The target is a PadR N-terminal domain-containing transcription regulator from Actinomycetota: MSQLVLATSGSSPVTHSWEHLSAAPTMASRQPSRALLTAWLLLLFERQPAHGYELRRQLEAHGVSTEPAAMYRVLRKLEGDGCATSSWAKSVSGPRRRQYELTTQGRRELDELVATLTATHDAHAAFLQAHQRALRESR

The starting design is an 82-residue minibinder: SEIKEYVKFKREAFVDSKNELENEDSGVSRKEIFDTFKDVVEEITQVIKSISAKKMIELGERNLLKAIDFMINAADEEIAQL

Structure prediction before any mutation:
Amino acid sequence: MSQLVLATSGSSPVTHSWEHLSAAPTMASRQPSRALLTAWLLLLFERQPAHGYELRRQLEAHGVSTEPAAMYRVLRKLEGDGCATSSWAKSVSGPRRRQYELTTQGRRELDELVATLTATHDAHAAFLQAHQRALRESR
Amino acid sequence: SEIKEYVKFKREAFVDSKNELENEDSGVSRKEIFDTFKDVVEEITQVIKSISAKKMIELGERNLLKAIDFMINAADEEIAQL
Repeated sequence: MSQLVLATSGSSPVTHSWEHLSAAPTMASRQPSRALLTAWLLLLFERQPAHGYELRRQLEAHGVSTEPAAMYRVLRKLEGDGCATSSWAKSVSGPRRRQYELTTQGRRELDELVATLTATHDAHAAFLQAHQRALRESR
Repeated sequence: SEIKEYVKFKREAFVDSKNELENEDSGVSRKEIFDTFKDVVEEITQVIKSISAKKMIELGERNLLKAIDFMINAADEEIAQL
């Protein structure tokens, strides 16, 4: 009886790619993967420069809930890797805010991530179609 | 208001990054945690420079003011020891 459950749970060998690029949280996870958070931040920077408060709001609007410290660590990593730059935005009123924007290298990283996601999606679609064909032919 | 929500977000970021700094068994390096905390403190410092202490108290952020003041003094002492 328990072997049926174990076989089902044990037959998902390609989980690291899913967790790396997946939007769905893993079991018991309260945080998105660092890879998922990184991908979303790169995508958000493509639209327009943004500060951390706005980034957090936009992430949550897309169902990506993250602790502020984890988000800031990814932002620091992206800046250290040359994928983003930050500066203090001038304000007519209110506090200066650190604003992030995408670099040319960050654009290249985003394009590579999108290409990977597209290839993974196409591979899964092809597998599902092959399975459907096999079912029809065995009848 | 927008400024009130922004200040609340900065408080949340400060508390979260401080808790990580105090967590000895984190899966993240101590240097990365400390550097992130410094960046959060720097951003809060810009808030404090632009918003009076009286306004921060009116927003209910008196403890944040005290915590930032303490952390700035502690950071200055650590730098002096290097």

The target's site is rich in arginine. Its helices supply Tyr53, Arg56, Pro68, Ala69, Tyr72, Arg73 and Arg76, while strands and a loop add Trp88 and Pro95 through Arg98. The binder meets it mainly with two helices. All structures and binding effects here are computed, and none has been measured. Each trial replaces binder residues in the running best, initially the starting design.

Q: Trial 1 changes phenylalanine 9 to methionine, threonine 36 to aspartate and glutamate 43 to arginine. Phe9, in the first helix, rests against the target's Gly52, Tyr53, Arg56, Pro68 and Tyr72. In the second helix, Thr36 touches Tyr72 and Arg73, and Glu43 touches Trp88, hydrogen-bonds to Tyr72 and pairs with Arg98. Is this expected to enhance or reduce affinity?

A: It is expected to reduce it greatly, and no reliable bound structure emerges. Losing the ring or facing Arg98 with another arginine could each be responsible.

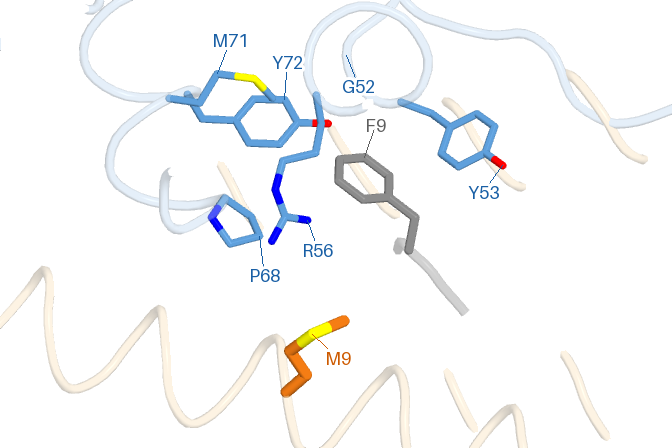
Phenylalanine 9 to methionine, overlaid on the earlier pose, with the old side chain gray, the new one orange and target residues, including Tyr53 and Tyr72, blue. Here and below, any dashes link polar atoms that lie close in one sampled model; the text counts only contacts that most of the models share.

Q: Trial 2 changes glutamate 5 to methionine, phenylalanine 9 to tryptophan and valine 40 to leucine. Beside Phe9's pocket, Glu5 grazes the target's Tyr53, while Val40 lies against Tyr72. Is predicted binding diminished?

A: Yes, sharply, and the placement becomes uncertain. The larger side chains at 9 and 40 may crowd Tyr72, though neither is tested alone.

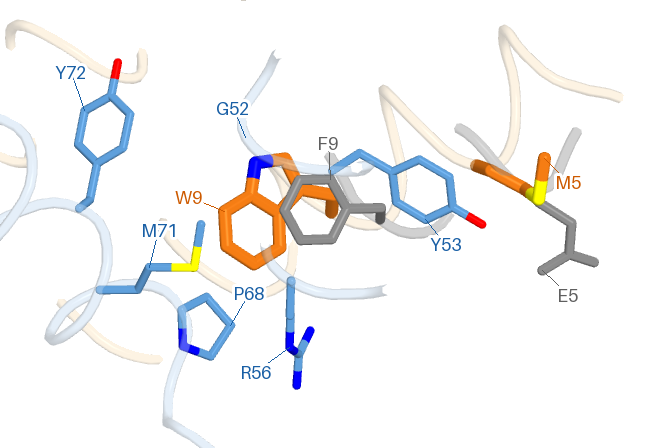
Phenylalanine 9 to tryptophan and glutamate 5 to methionine, near the target's Tyr53, Arg56 and Tyr72.

Q: Trial 3 changes glutamate 2 to valine, phenylalanine 9 to histidine and alanine 13 to glycine, all in the first helix. Glu2 forms a salt bridge with the target's Arg97, Phe9 fills its pocket, and Ala13 brushes Pro68 and Tyr72. What is the expected affinity change?

A: A large decrease, with no dependable pose. Valine cannot form the salt bridge, histidine is more polar, and glycine tends to loosen helices, so several causes are plausible.

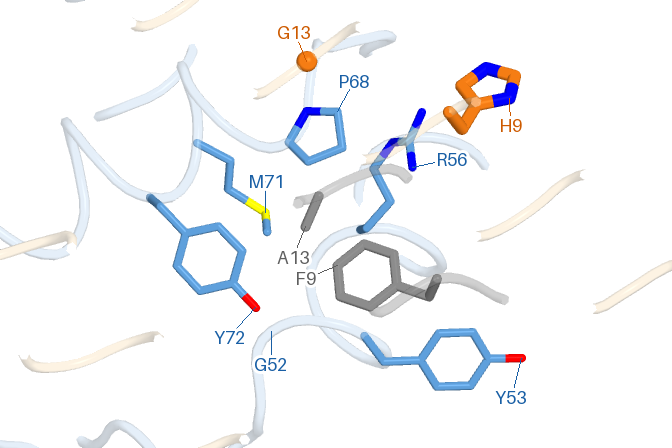
Phenylalanine 9 to histidine and alanine 13 to glycine, overlaid on the earlier pose by the target's Pro68 and Tyr72.

Q: Trial 4 changes only phenylalanine 9 to histidine, between the target's Tyr53, Pro68 and Tyr72. Does the variant lose predicted affinity?

A: Yes, a great deal, again without a reliable pose. This replacement suffices alone. With the methionine and tryptophan variants, it suggests that the pocket suits a nonpolar ring of phenylalanine's size.

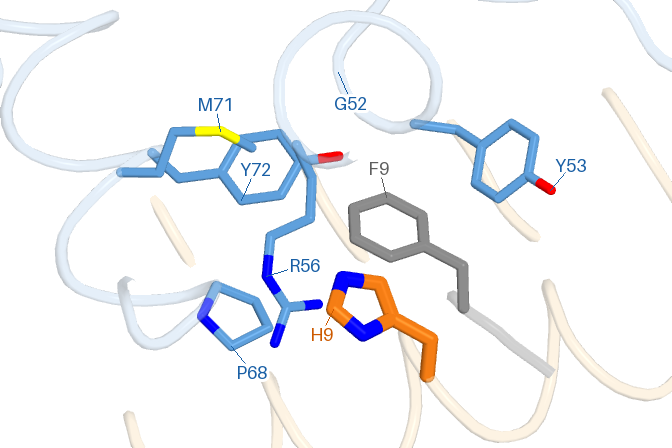
Phenylalanine 9 to histidine, overlaid on the earlier pose among the target's Tyr53, Pro68 and Tyr72.

Q: Trial 5 changes glutamate 2 to glycine, glutamate 20 to methionine and glutamate 42 to glutamine. These glutamates pair with the target's Arg97, Arg73 and Arg98 respectively; Glu20 also touches Ala69, and Glu42 touches Trp88. True or false: predicted binding strengthens.

A: False; it weakens, and the pose is uncertain. Removing three negative charges probably reduces attraction to this positive surface.

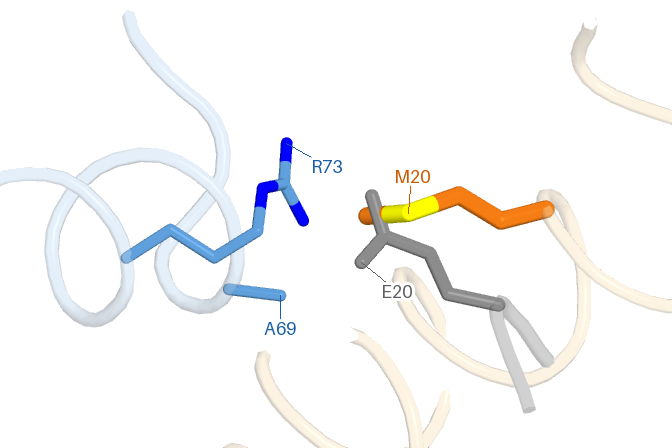
Glutamate 20 to methionine, beside the target's Ala69 and Arg73.

Q: Trial 6 changes glutamate 42 to proline in the second helix, where the glutamate touches the target's Trp88 and pairs with Arg98. Is this expected to enhance or reduce affinity?

A: It is expected to enhance it greatly, and the variant becomes the running best. Pro42 keeps the Trp88 contact without the salt bridge. Elsewhere, the binder's Ala13 settles against Tyr72, Thr36 reaches Ala69, and Asp35 gains a backbone hydrogen bond with Arg76, while Ile3, Asp16 and Glu20 each lose a packing contact. Proline usually disrupts helices, but here it may reshape one in a way that seats the binder better.

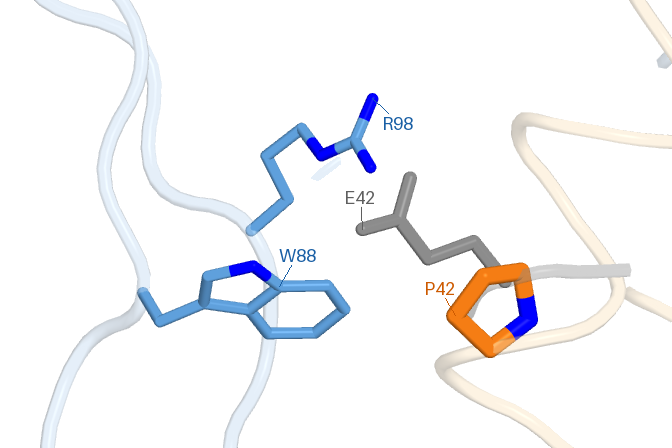
Glutamate 42 to proline, beside the target's Trp88 and Arg98.

Q: Trial 7 changes proline 42, which lies against the target's Trp88, to lysine. Is predicted binding diminished?

A: Yes, severely. Lysine still touches Trp88 and a few contacts appear elsewhere, but the binder's Gln46 loses its hydrogen bond to the Arg96 backbone. Touching Trp88 is apparently not enough: proline's shape may matter, and a positive charge near Arg98 may add a penalty.

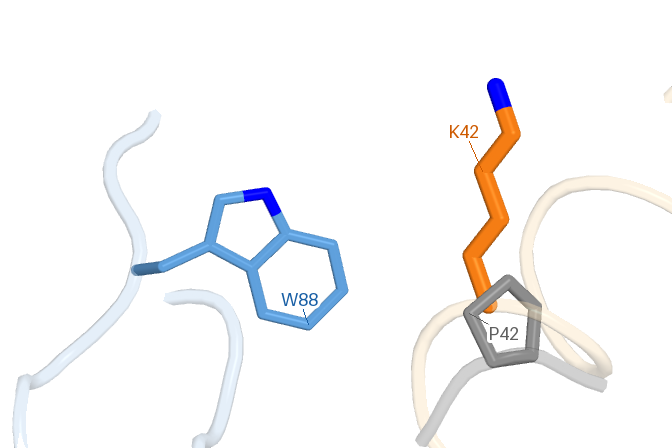
Proline 42 to lysine, beside the target's Trp88.

Q: Trial 8 changes glutamate 32 to proline. This second-helix residue now only skims the target's Arg73 and Arg76. What is the expected affinity change?

A: A large decrease, with no trustworthy pose. Such light contacts do not explain it, though proline may distort the helix where it approaches those arginines.

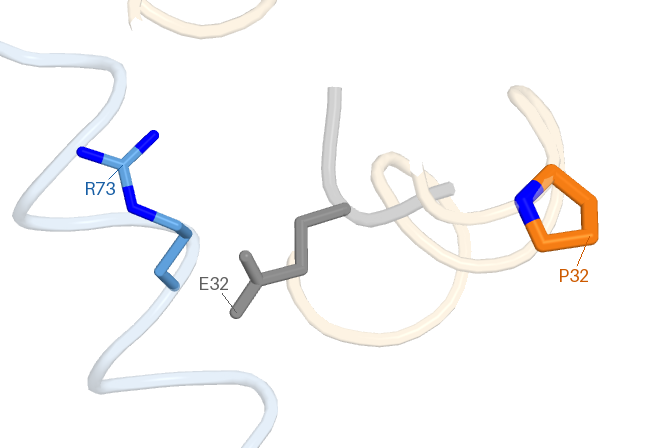
Glutamate 32 to proline, overlaid on the earlier pose near the target's Arg73.

Q: Trial 9 changes glutamate 2 to aspartate, glutamate 5 to arginine and valine 40 to threonine. Glu2 pairs with the target's Arg97, Glu5 now rests on Tyr53, and Val40 on Tyr72. Does the variant lose predicted affinity?

A: Yes, heavily, and it cannot be placed reliably. A shorter acid, an added positive charge and a hydroxyl in a nonpolar contact could all contribute.

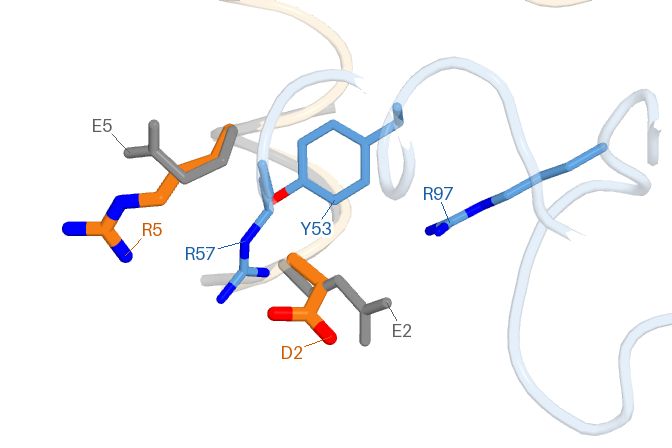
Glutamate 5 to arginine and glutamate 2 to aspartate, overlaid on the earlier pose near the target's Tyr53, Arg57 and Arg97.

Q: Trial 10 changes glutamate 24 to proline and glutamate 43 to aspartate. Glu24 sits in a loop without lasting target contact, and Glu43 now touches only the target's Trp88. True or false: predicted binding strengthens.

A: True, and both replacements enter the running best. Asp43 keeps the Trp88 contact and hydrogen-bonds to Tyr72, while the binder's Ala13 gains Pro68. The shorter acid may fit better, but Pro24, still making no lasting contact, could help by stiffening its loop.

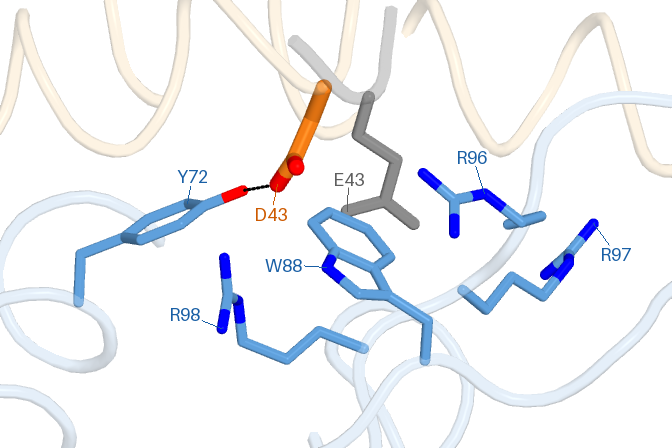
Glutamate 43 to aspartate, among the target's Tyr72, Trp88 and Arg98.

Q: Trial 11 changes glutamate 5 to methionine, lysine 10 to methionine and aspartate 16 to asparagine. Glu5 touches the target's Tyr53, and Lys10 hydrogen-bonds to Tyr72. Asp16 hydrogen-bonds to the Ala69 backbone but lies against the like-charged Glu67. Is this expected to enhance or reduce affinity?

A: It is expected to enhance it, and all three are carried forward. Met5 rests on Tyr53, Met10 only grazes Tyr72, and Asn16 keeps the hydrogen bond without the charge conflict. Nearby contacts shift, with the binder's Asp35 now forming a salt bridge to Arg76 and Thr36 hydrogen-bonding to Arg73. Relieved repulsion is a plausible cause, although no replacement is isolated.

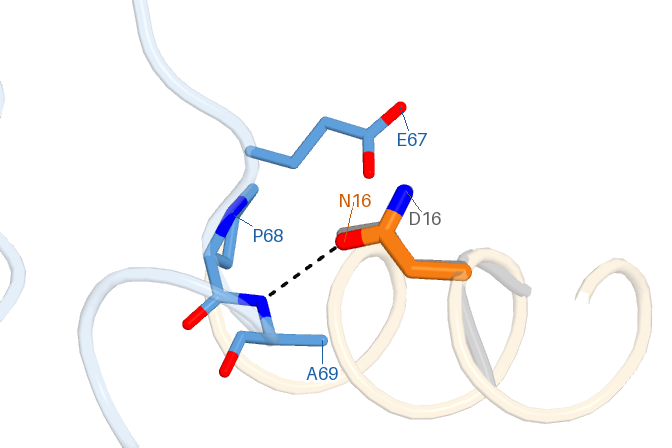
Aspartate 16 to asparagine, beside the target's Glu67, Pro68 and Ala69.

Q: Trial 12 changes glutamate 12 to phenylalanine. This first-helix glutamate pairs with the target's Arg56 and touches Pro68. Is predicted binding diminished?

A: Yes, greatly. The ring keeps the Pro68 contact, so the lost salt bridge is the likely cost.

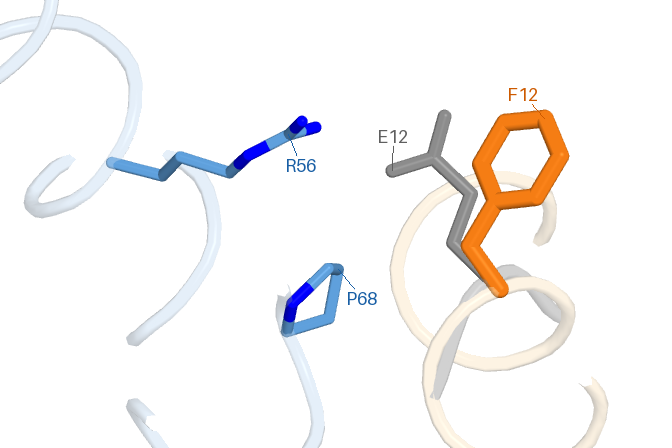
Glutamate 12 to phenylalanine, beside the target's Arg56 and Pro68.

Q: Trial 13 changes glutamate 12 to leucine, alanine 13 to glutamate and glutamate 20 to aspartate. Glu12 pairs with the target's Arg56, Ala13 nestles against Pro68 and Tyr72, and Glu20 pairs with Arg73 close to Glu67. What is the expected affinity change?

A: A large decrease, leaving the pose unresolved. Leucine cannot pair with Arg56, and a glutamate may not fit alanine's small space.

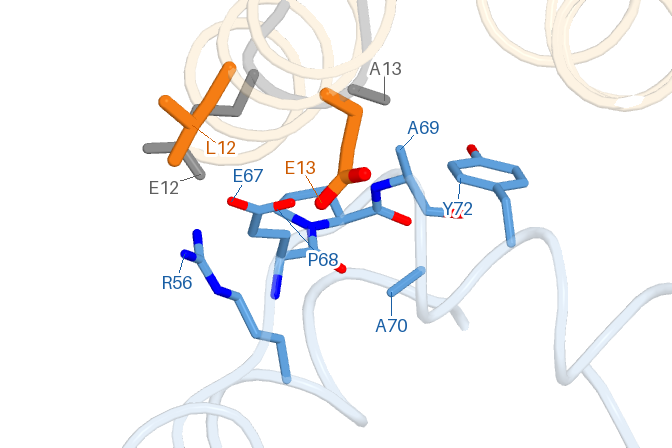
Alanine 13 to glutamate and glutamate 12 to leucine, overlaid on the earlier pose near the target's Arg56, Pro68 and Tyr72.

Q: Trial 14 changes aspartate 39 to asparagine and glutamine 46 to phenylalanine, both in the second helix. Asp39 touches the target's Tyr72 and pairs with Arg76; Gln46 touches Trp88 and hydrogen-bonds to Arg96. Does the variant lose predicted affinity?

A: Yes, it does. Asn39 merely touches Arg76, and Phe46 lies against Trp88 and Arg96. The new packing apparently does not repay the lost salt bridge and hydrogen bond.

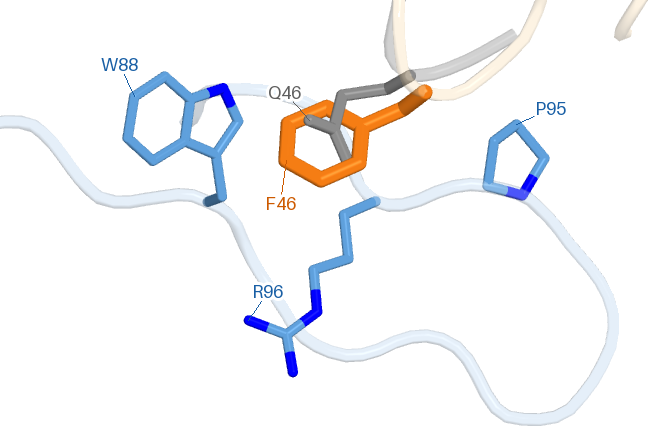
Glutamine 46 to phenylalanine, near the target's Trp88, Pro95 and Arg96.

Q: Trial 15 changes aspartate 43 to glutamine. Asp43 hydrogen-bonds to the target's Tyr72 and now also pairs with Arg98. True or false: predicted binding strengthens.

A: False; it becomes far weaker, with no reliable pose. Glutamine is longer and neutral, so both charge and reach probably matter here.

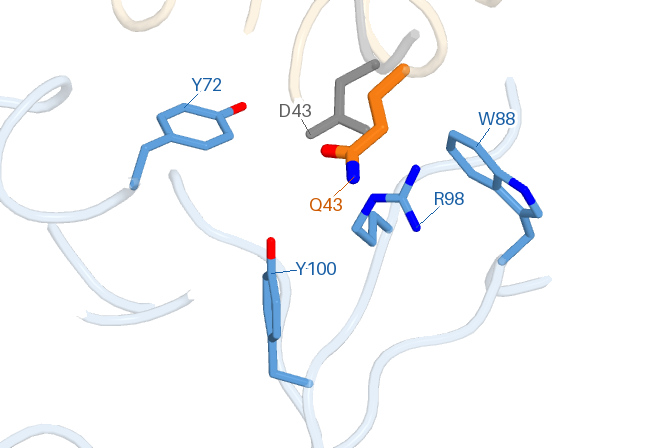
Aspartate 43 to glutamine, overlaid on the earlier pose among the target's Tyr72, Trp88 and Arg98.

Q: Trial 16 changes glutamate 2 to lysine and glutamate 12 to tyrosine. Glu2 pairs with the target's Arg97, while Glu12 pairs with Arg56 and touches Pro68. Is this expected to enhance or reduce affinity?

A: It is expected to reduce it. Lys2 makes no lasting contact and Tyr12 keeps only Pro68, so the lost salt bridges are the likely cause. The contacts do not explain why this costs less than phenylalanine at 12 alone.

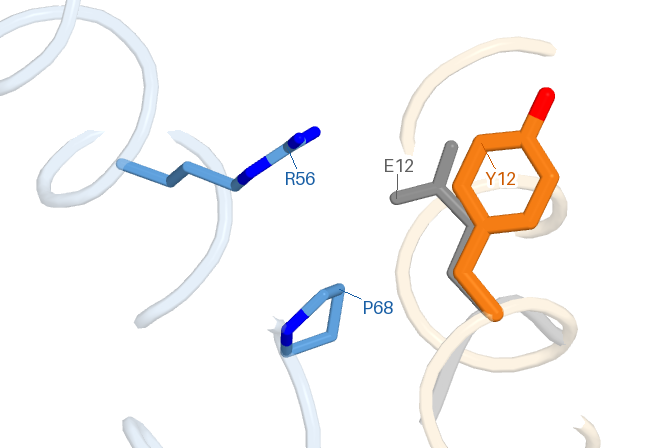
Glutamate 12 to tyrosine, beside the target's Arg56 and Pro68.

The best design overall comes from trial 11 and carries Met5, Met10, Asn16, Pro24, Pro42 and Asp43. It is predicted to bind far better than the start, with a confidently modelled interface.

Its sequence is: SEIKMYVKFMREAFVNSKNELENPDSGVSRKEIFDTFKDVVPDITQVIKSISAKKMIELGERNLLKAIDFMINAADEEIAQL

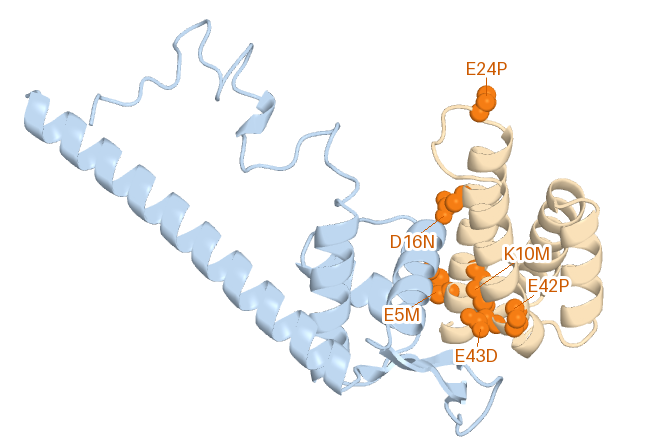
The final complex, with the target pale blue, the binder pale orange and side chains that differ from the start as orange spheres.

The predictions favor a nonpolar center on the binder: phenylalanine at 9 between the target's Tyr53, Pro68 and Tyr72, supported by small Ala13 and Val40. Around it they favor acids facing the target's arginines. The clearest cases are Glu12 with Arg56 and Asp43 with Arg98 and Tyr72. Evidence is less direct for Glu2 with Arg97, Glu20 with Arg73, and Asp35 and Asp39 with Arg76.

They also favor proline at 42 and, as part of a group, methionines at 5 and 10 with neutral asparagine at 16 beside the target's Glu67. They disfavor resizing or polarizing Phe9, proline at 32, positive charges near Arg97 and Arg98, and trading the salt bridges at 12 and 43 for neutral side chains.